The target is zebrafish WD repeat domain-containing protein 83 (wdr83).

Target sequence: MAFPQPRPQAPQLPQHLWRTVDCQQGAVRAVRFNADGNYLLTCGSDKSLKLWSVSRGTLLKTYSGHGYEVLDADGSYDNSQLCSCSSDKTVILWDVASGQVTRKLRGHAGKVNCVQFNEEATVMLSGSIDGTVRCWDTRSRRMEPIQILDESQDGISSLKVSEHELLTGSVDGRVRRYDLRMGQLQVDYIGSPITCVCFSRDGQCTLSSSLDSTVRLLDKSTGEMLGEYSGHVNKGYKLDCCLTDKDTHVLSCSEDGHVYYWDLVEGSLTLKLPVGKAVVQSLSFHPTEPRLLTSMEGRVQVWGAEPEDAAENES

Starting nanobody, numbered sequentially along the chain: QVQLVETGGGLVQPGGSLRLSCTASGFTFKTYYMSWVRQAPGKGLEWLSGISNGNYYTYYADSVKGRFTISRDNAKNTLYLQMNSLQPDDTAVYFCARLPEEWYLPYGSFDYWGQGTQVTVSS

Predicted complex (target, then binder):
């Protein structure tokens, strides 16, 4: 009789500090994993975008070309391209390897708060304080967007793309989900300015954070509220929220220097992770591993589910 | 050139009402949070009210909550302050102010100010 393999335990939460990266970019407005989780992007108030190795904690490349703060960024699935957006009202498409600007896209009337590739990296989507979402063809040399979505009556704070769906959050207190193939729109009224939106990993739910210091989980198809998570502080900053790699917990940044974790189903607070004594402005959860990025002021921290020495021994 | 021009001030009796307007030019008005601020004679600046890019989210200082209403018309590039139940201590110069692309609480650092309009509440 062979000894039984240990059964998988309940998901472990990233609560052990692995690395601190002093980015030297002024304030880091956003931190993002790339698609495979091996690299991270930092969006600097000093106008720079930087690419780092997660495992080594080392700077790989700096991307300079924005005229003001970089507010968000995303990497293509194949690691060949980056996109970024800025207070300079532009979206930039970068070639990762050369560091060169492939395209600088103008048209937004105000700062661009969010940007993401679609899954195939054939389109970039950008959301602006001007209340529009713009869709850009990554393969075309044309400078015009292929589509403009102007249903929002206040600024766009966050967007996420999954398959053919676009999820947006607006200062007008509404979460909007567009079916880009069918041209359909579902609107969910939250009633407070939205700061961040995302899909659940299984694609059946949407998550939103808002300035009423509340994160809400909704059924995607019906709009029914399935969960409501509070106790953190989100009253005036564009803070990130997300779900864990296995959809077991809800996370939110907080103005009190913590990242909050709630059990998805029970809604109870599981962990209040002390990051520091300033606003935790951005977070990103690893696509497949229990690993978290946080930004607070000019520092990015990498968190793992176990102490780093144990993680190295398991490699 | 960014310009903010306030109008609608004047003399009003205690308990009366006024509606202030601020006409904006030289920038894309709808993409900025806006505020009203006042300065009474011999006093410092007092933030009164702020508004997001649209009319959906508004903020008020405790001293004016329930009496003042901020609004905006983005098609006319105009910010408004409806002031009701005015009292003598509301006498001040009232300024329209623009926040520098922040949607964090519509007060703090302002990057442009109007010239102001005088409001006098006196019997």
């Amino acid at each position: 009789m062979a000894f039984p393999q240990p059964r998988p335990q309940a998901p472990q939460l990233p609560q052990h500090l692995w690395r601190t990266v002093d980015c030297q970019q002024g304030a880091v407005r956003a931190v993002r994993f790339n698609a495979d989780g091996n690299y991270l992007l930092t969006c600097g108030s000093d106008k720079s975008l930087k690419l780092w190795s997660v495992s080594r904690g080392t700077l790989l490349k700096t991307y300079s070309g924005h005229g003001y703060e970089v507010l968000d960024a995303d990497g293509s699935y194949d690691n060949s391209q980056l996109c970024s957006c800025s207070s300079d009202k532009t979206v930039i498409l970068w070639d990762v390897a050369s560091g060169q600007v492939t395209r600088k896209l103008r048209g937004h009337a105000g700062k661009v708060n969010c940007v993401q590739f679609n899954e195939e990296a054939t389109v970039m989507l950008s959301g602006s304080i001007d209340g529009t979402v713009r869709c850009w063809d990554t393969r075309s040399r044309r400078m015009e967007p292929i589509q403009i979505l102007d249903e929002s009556q206040d600024g766009i704070s966050s967007l996420k793309v999954s398959e053919h769906e676009l999820l947006t959050g607006s200062v007008d207190g509404r979460v909007r989900r567009y079916d880009l193939r069918m041209g359909q729109l579902q609107v969910d009224y939250i009633g407070s300015p939205i700061t961040c939106v995302c899909f659940s990993r299984d694609g059946q739910c949407t998550l939103s954070s808002s300035l009423d210091s509340t994160v809400r989980l909704l059924d995607k198809s019906t709009g029914e509220m399935l969960g409501e998570y509070s106790g953190h502080v989100n009253k005036g900053y564009k803070l990130d929220c997300c779900l864990t790699d296995k959809d077991t917990h809800v996370l939110s940044c907080s103005e009190d220097g913590h990242v909050y974790y709630w059990d998805l189903v029970e809604g109870s607070l599981t962990l209040k992770l002390p990051v520091g004594k300033a606003v935790v402005q951005s977070l990103s959860f690893h696509p497949t591993e229990p690993r978290l990025l946080t930004s607070m002021e000019g520092r990015v921290q990498v968190w793992g589910a176990e102490p780093e020495d144990a993680a190295e021994n398991e490699s | 050139q960014v310009q903010l021009v306030e109008t609608g001030g004047g003399l009003v009796q205690p308990g009366g009402s006024l509606r202030l307007s601020c006409t904006a030019s030289g920038f894309t008005f709808k993409t900025y949070y806006m505020s009203w601020v006042r300065q009474a004679p011999g006093k410092g600046l007092e933030w009164l009210s702020g508004i997001s890019n649209g009319n959906y989210y508004t903020y008020y200082a405790d001293s004016v909550k329930g009496r003042f209403t901020i609004s905006r018309d983005n098609a006319k590039n105009t910010l408004y302050l409806q002031m009701n139940s005015l009292q003598p201590d509301d006498t001040a110069v009232y300024f329209c102010a623009r926040l520098p692309e922040e949607w964090y609480l519509p007060y703090g650092s302002f990057d442009y100010w109007g010239q102001g309009t005088q409001v006098t509440v006196s019997s």

All structures and binding outcomes here are computed predictions, not measurements.

## Design 1: p.Lys30Arg

In CDR1, p.Lys30Arg brings a large predicted gain and becomes the current lead. The starting nanobody has no reliable placement on the target, whereas Arg30 hydrogen-bonds to the backbone of target Asp130. The guanidinium group, with its several donors, may help anchor the loop.

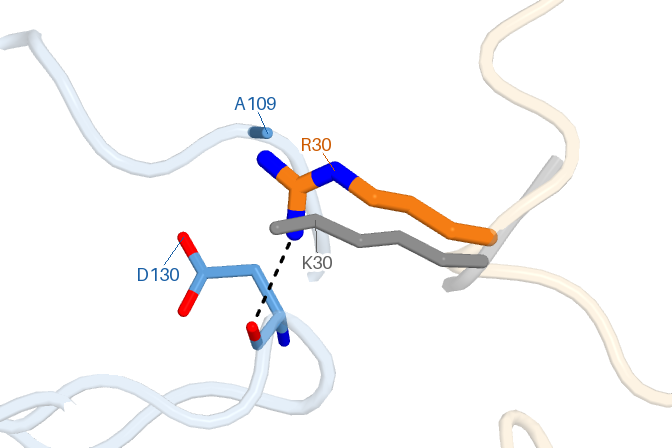
p.Lys30Arg, with the old side chain in gray, the new in orange, and target Ala109 and Asp130 in blue. Each close-up shows one of several predicted models, with close polar atoms joined by dashes; the discussion ignores those that don't recur across predictions.

## Design 2: p.Glu101Asp

With p.Glu101Asp in CDR3, the design ranks about the same, so Glu101 stays. The shorter acid gains a salt bridge to target Lys111 but remains near the like charge of target Glu69. Binder Glu102 loses its own bridge to that lysine, so the effects may cancel.

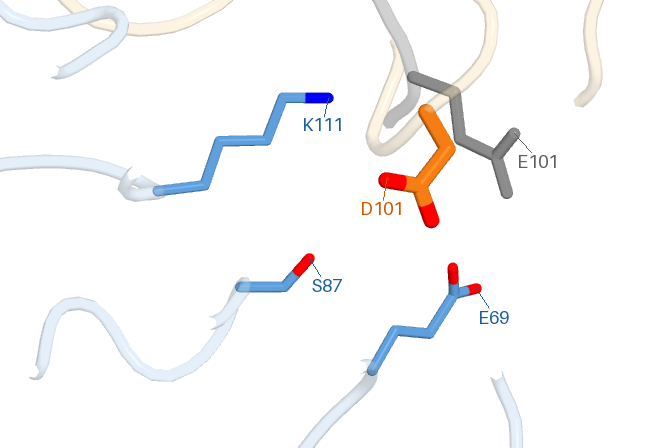
p.Glu101Asp beside target Glu69, Ser87 and Lys111.

## Design 3: p.Trp103Leu

Predicted affinity is lower with p.Trp103Leu in CDR3, and the change is dropped. Tryptophan lies against target Ser157, Val171, Tyr237 and Lys238, with a main-chain hydrogen bond to Tyr237. Leucine meets only target Ile129 and is probably too small to span the surface the indole covers.

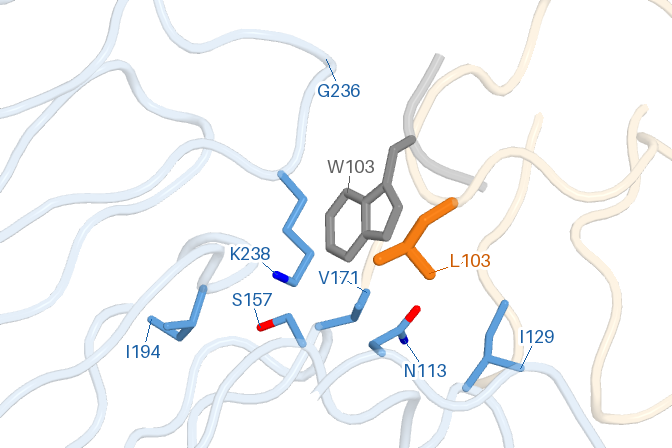
p.Trp103Leu among target residues including Ile129, Ser157, Val171 and Lys238.

## Design 4: p.Asn55Gly

The CDR2 change p.Asn55Gly ranks better and joins Arg30 in the current lead. Asn55 has no consistent partner, but the Gly55 backbone hydrogen-bonds to target Asp154. The backbone of binder Tyr56 now does too, and binder Asn53 switches from its backbone to its side chain in bonding that aspartate. Glycine's conformational freedom plausibly lets the loop curl around the carboxylate.

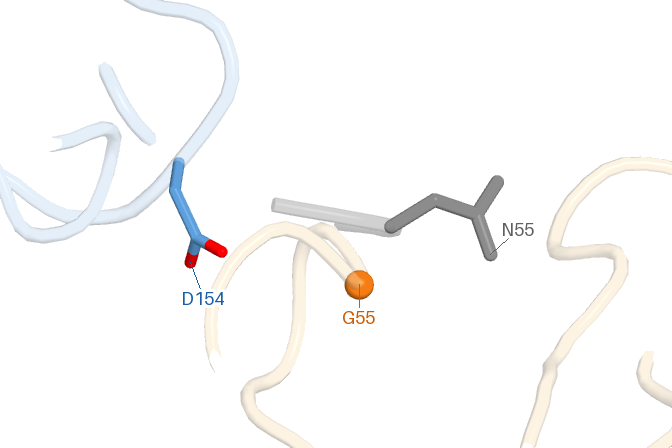
p.Asn55Gly next to target Asp154.

## Design 5: p.Asn53Tyr

In the same loop, p.Asn53Tyr gives a large predicted loss and is discarded. Asn53 rests on target Ile129 and hydrogen-bonds to its backbone and to target Asp154. With tyrosine, the nanobody can no longer be placed with confidence, suggesting that there is no room here for a ring.

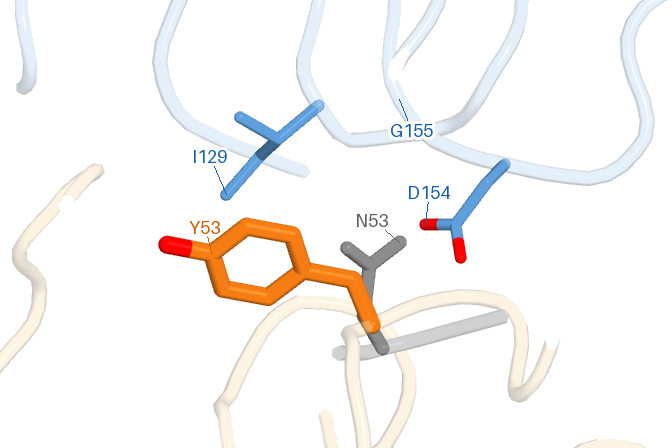
p.Asn53Tyr with target Ile129, Asp154 and Gly155.

## Design 6: p.Glu102Tyr

Back in CDR3, p.Glu102Tyr ranks far worse than the current lead. Glu102 forms a salt bridge with target Lys111, while the tyrosine variant finds no dependable binding mode. Lost charge, added bulk or both could be responsible.

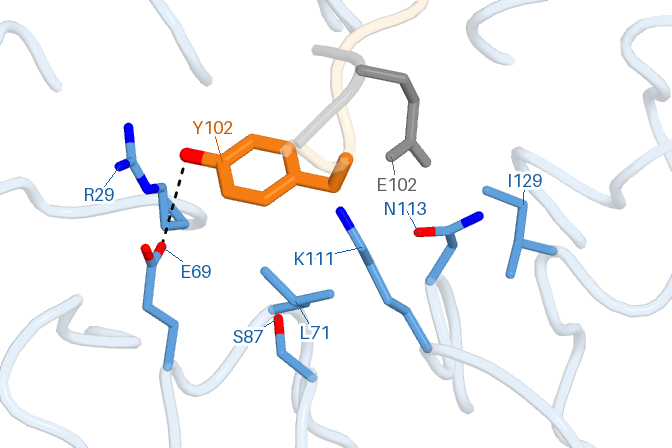
p.Glu102Tyr with nearby target residues, including Glu69, Lys111 and Ile129.

## Design 7: p.Asn53Ser

Predicted affinity is higher with p.Asn53Ser, which is carried forward. Serine keeps the asparagine's packing against target Ile129 and its hydrogen bonds to that residue's backbone and to target Asp154. The contacts therefore do not explain the gain, though a cramped site would fit both this result and the tyrosine one.

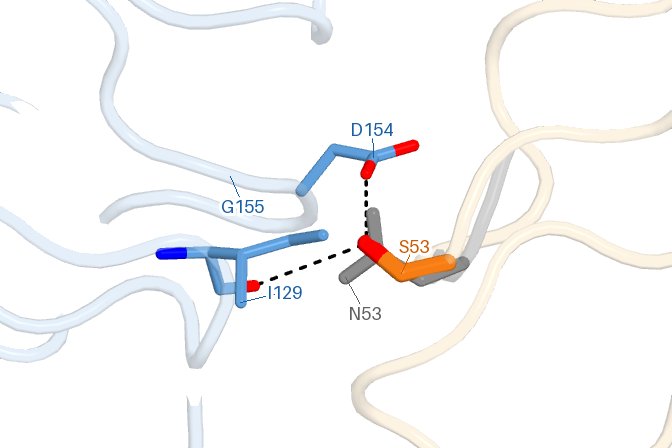
p.Asn53Ser alongside target Ile129, Asp154 and Gly155.

## Design 8: p.Glu101Tyr

The change p.Glu101Tyr is a predicted loss and is not kept. In the current lead, Glu101 forms a salt bridge with target Lys111, though still near target Glu69. Tyrosine instead lies against target Ser87, Gly110 and Lys111, its backbone hydrogen-bonding to the lysine. The nanobody shifts and its Glu102 also loses a bridge to Lys111, so the new packing apparently cannot repay the lost charge pairing.

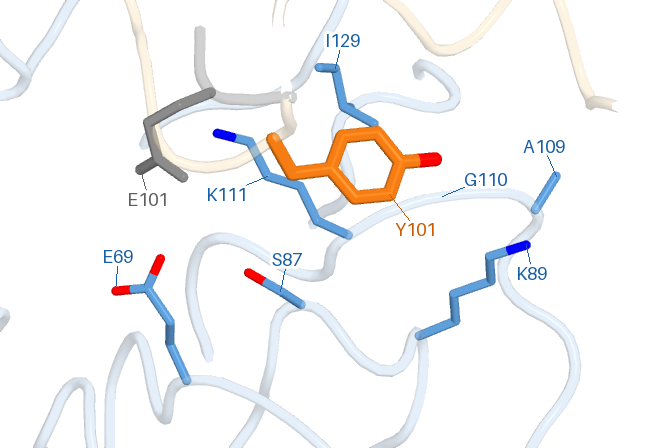
p.Glu101Tyr amid target residues including Ser87, Gly110 and Lys111.

## Design 9: p.Tyr57Leu

With p.Tyr57Leu in CDR2, the design ranks worse, and tyrosine stays. Both side chains contact target Pro193 and Leu211, but a flat ring may cover this nonpolar patch better. Contacts elsewhere also rearrange, with binder Ser53 losing its hydrogen bond to the target Ile129 backbone, so the cause need not be local.

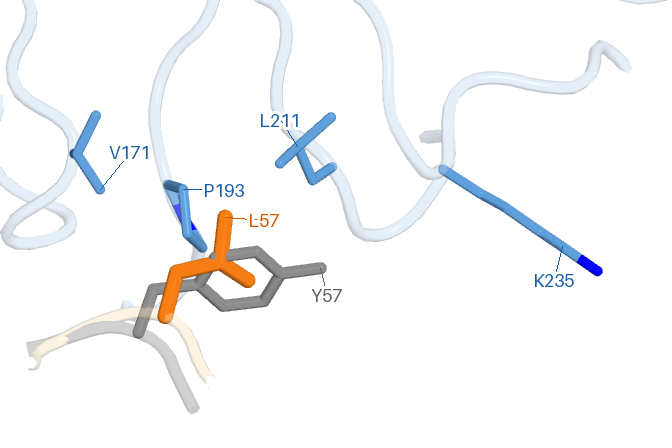
p.Tyr57Leu with target Val171, Pro193, Leu211 and Lys235.

## Design 10: p.Glu101Ser

For p.Glu101Ser, predicted affinity is lower than the current lead's. Serine removes the like-charge approach to target Glu69, but gives up the salt bridge to target Lys111, which it merely grazes. An acid here seems worth more than the repulsion costs.

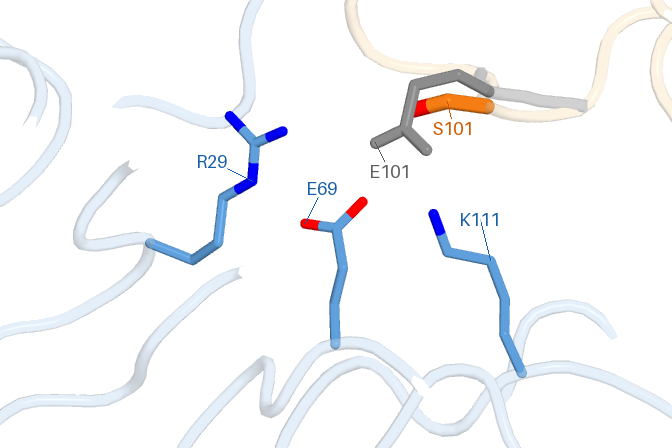
p.Glu101Ser near target Arg29, Glu69 and Lys111.

## Design 11: p.Glu101Asp

On a nanobody that now carries Ser53 and Gly55, p.Glu101Asp ranks better and enters the current lead. Still close to target Glu69, the acid trades its salt bridge with target Lys111 for one with target Arg29. Further along CDR3, Trp103 gains a main-chain hydrogen bond with target Lys238, Tyr104 meets target Leu71, and Pro106 meets target Gly236. The same change is neutral in design 2, so its value appears to depend on how CDR2 seats the nanobody.

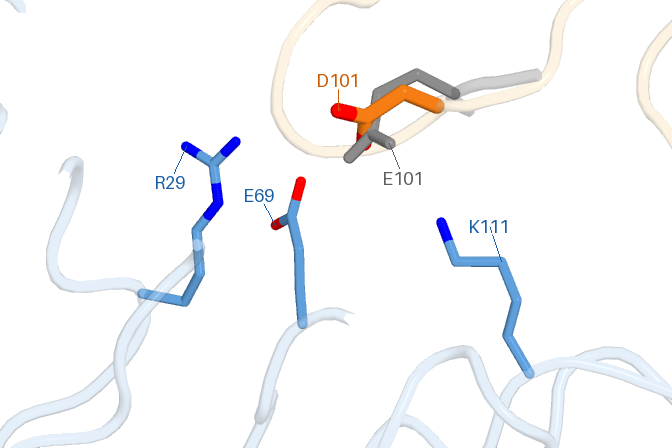
p.Glu101Asp with target Arg29, Glu69 and Lys111.

## Design 12: p.Trp103Gln

A predicted loss follows p.Trp103Gln, so tryptophan is retained. Trp103 now covers target Ser157, Val171, Thr195, Leu211, Tyr237 and Lys238. Glutamine leaves that surface to lean on and hydrogen-bond to target Arg29, which loses its bridge to binder Asp101. As with leucine, a smaller side chain seems unable to replace the indole.

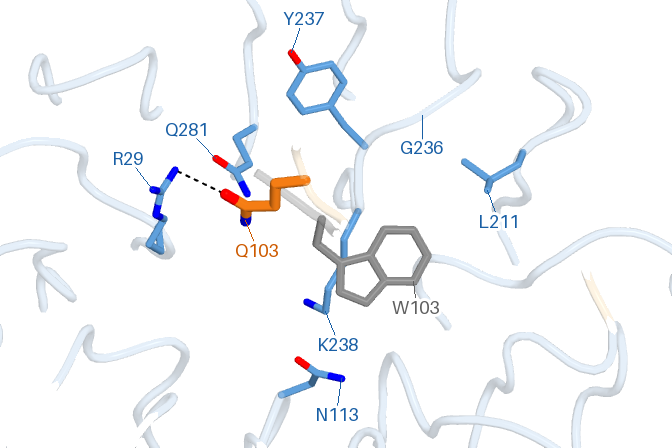
p.Trp103Gln among target residues including Arg29, Leu211, Tyr237 and Lys238.

## Design 13: p.Pro100Glu

Predicted affinity is essentially unchanged by p.Pro100Glu in CDR3, and the current lead stands. Proline only brushes target Lys111, whereas glutamate hydrogen-bonds to it through the backbone, with no salt bridge. That may be offset as binder Trp103 and Tyr107 lose hydrogen bonds to the target backbone at Lys238 and Gly236, respectively.

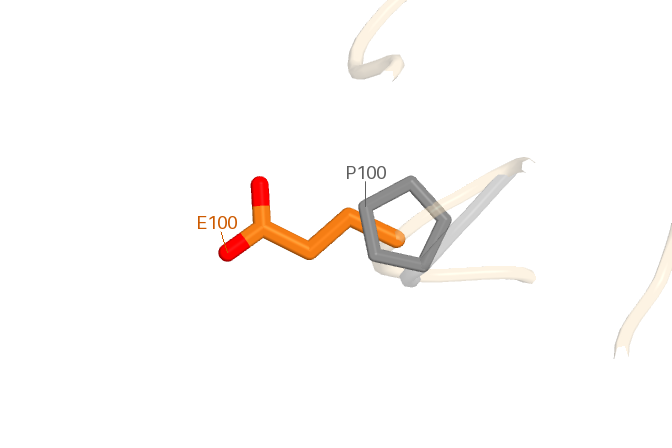
p.Pro100Glu, with no target residue near enough to be drawn.

## Design 14: p.Thr31Tyr

In CDR1, p.Thr31Tyr ranks far worse and is set aside. Threonine sits against target Ala109, Gly110 and Asp130, and tyrosine loses the Gly110 contact. Binder Tyr56 and Trp103 also lose contacts, suggesting that the bulky ring disturbs the seating of the other loops.

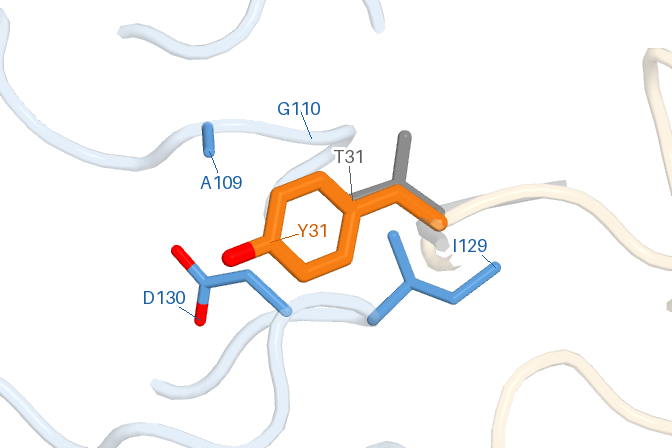
p.Thr31Tyr beside target Ala109, Gly110, Ile129 and Asp130.

## What this target wants

The best overall is design 11, p.Lys30Arg + p.Asn53Ser + p.Asn55Gly + p.Glu101Asp, which ranks far better than the start and has a confidently predicted interface.

Final sequence: QVQLVETGGGLVQPGGSLRLSCTASGFTFRTYYMSWVRQAPGKGLEWLSGISSGGYYTYYADSVKGRFTISRDNAKNTLYLQMNSLQPDDTAVYFCARLPDEWYLPYGSFDYWGQGTQVTVSS

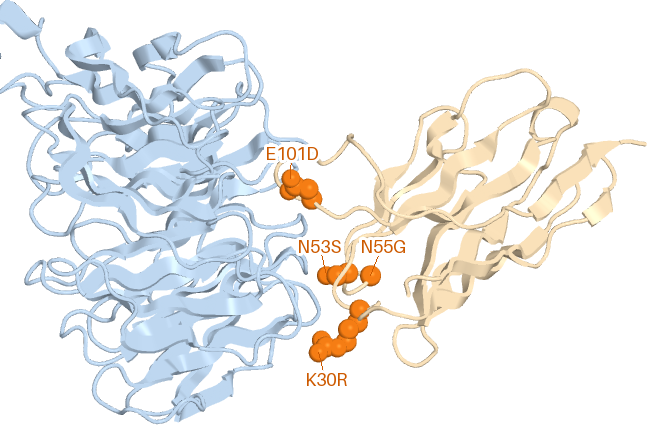
The final complex, with the target in pale blue, the binder in pale orange and side chains that differ from the start as orange spheres.

In CDR1, the predictions favor compact Thr31 and arginine over lysine at 30, although Arg30's early hydrogen bond is not among the final contacts. In CDR2 they favor small residues at 53 and 55, within a stretch from Ser52 to Tyr56 that hydrogen-bonds to target Asp154, and aromatic Tyr57 over target Pro193 and Leu211.

In CDR3 they favor acids, with Asp101 pairing with target Arg29 and Glu102 with target Lys111, followed by the broad indole of Trp103. Binder Tyr104, Pro106 and Tyr107 extend the interface but are untested. The predictions argue against tyrosine at binder positions 31 and 53, neutral residues at 101 and 102, and smaller side chains at 57 and 103.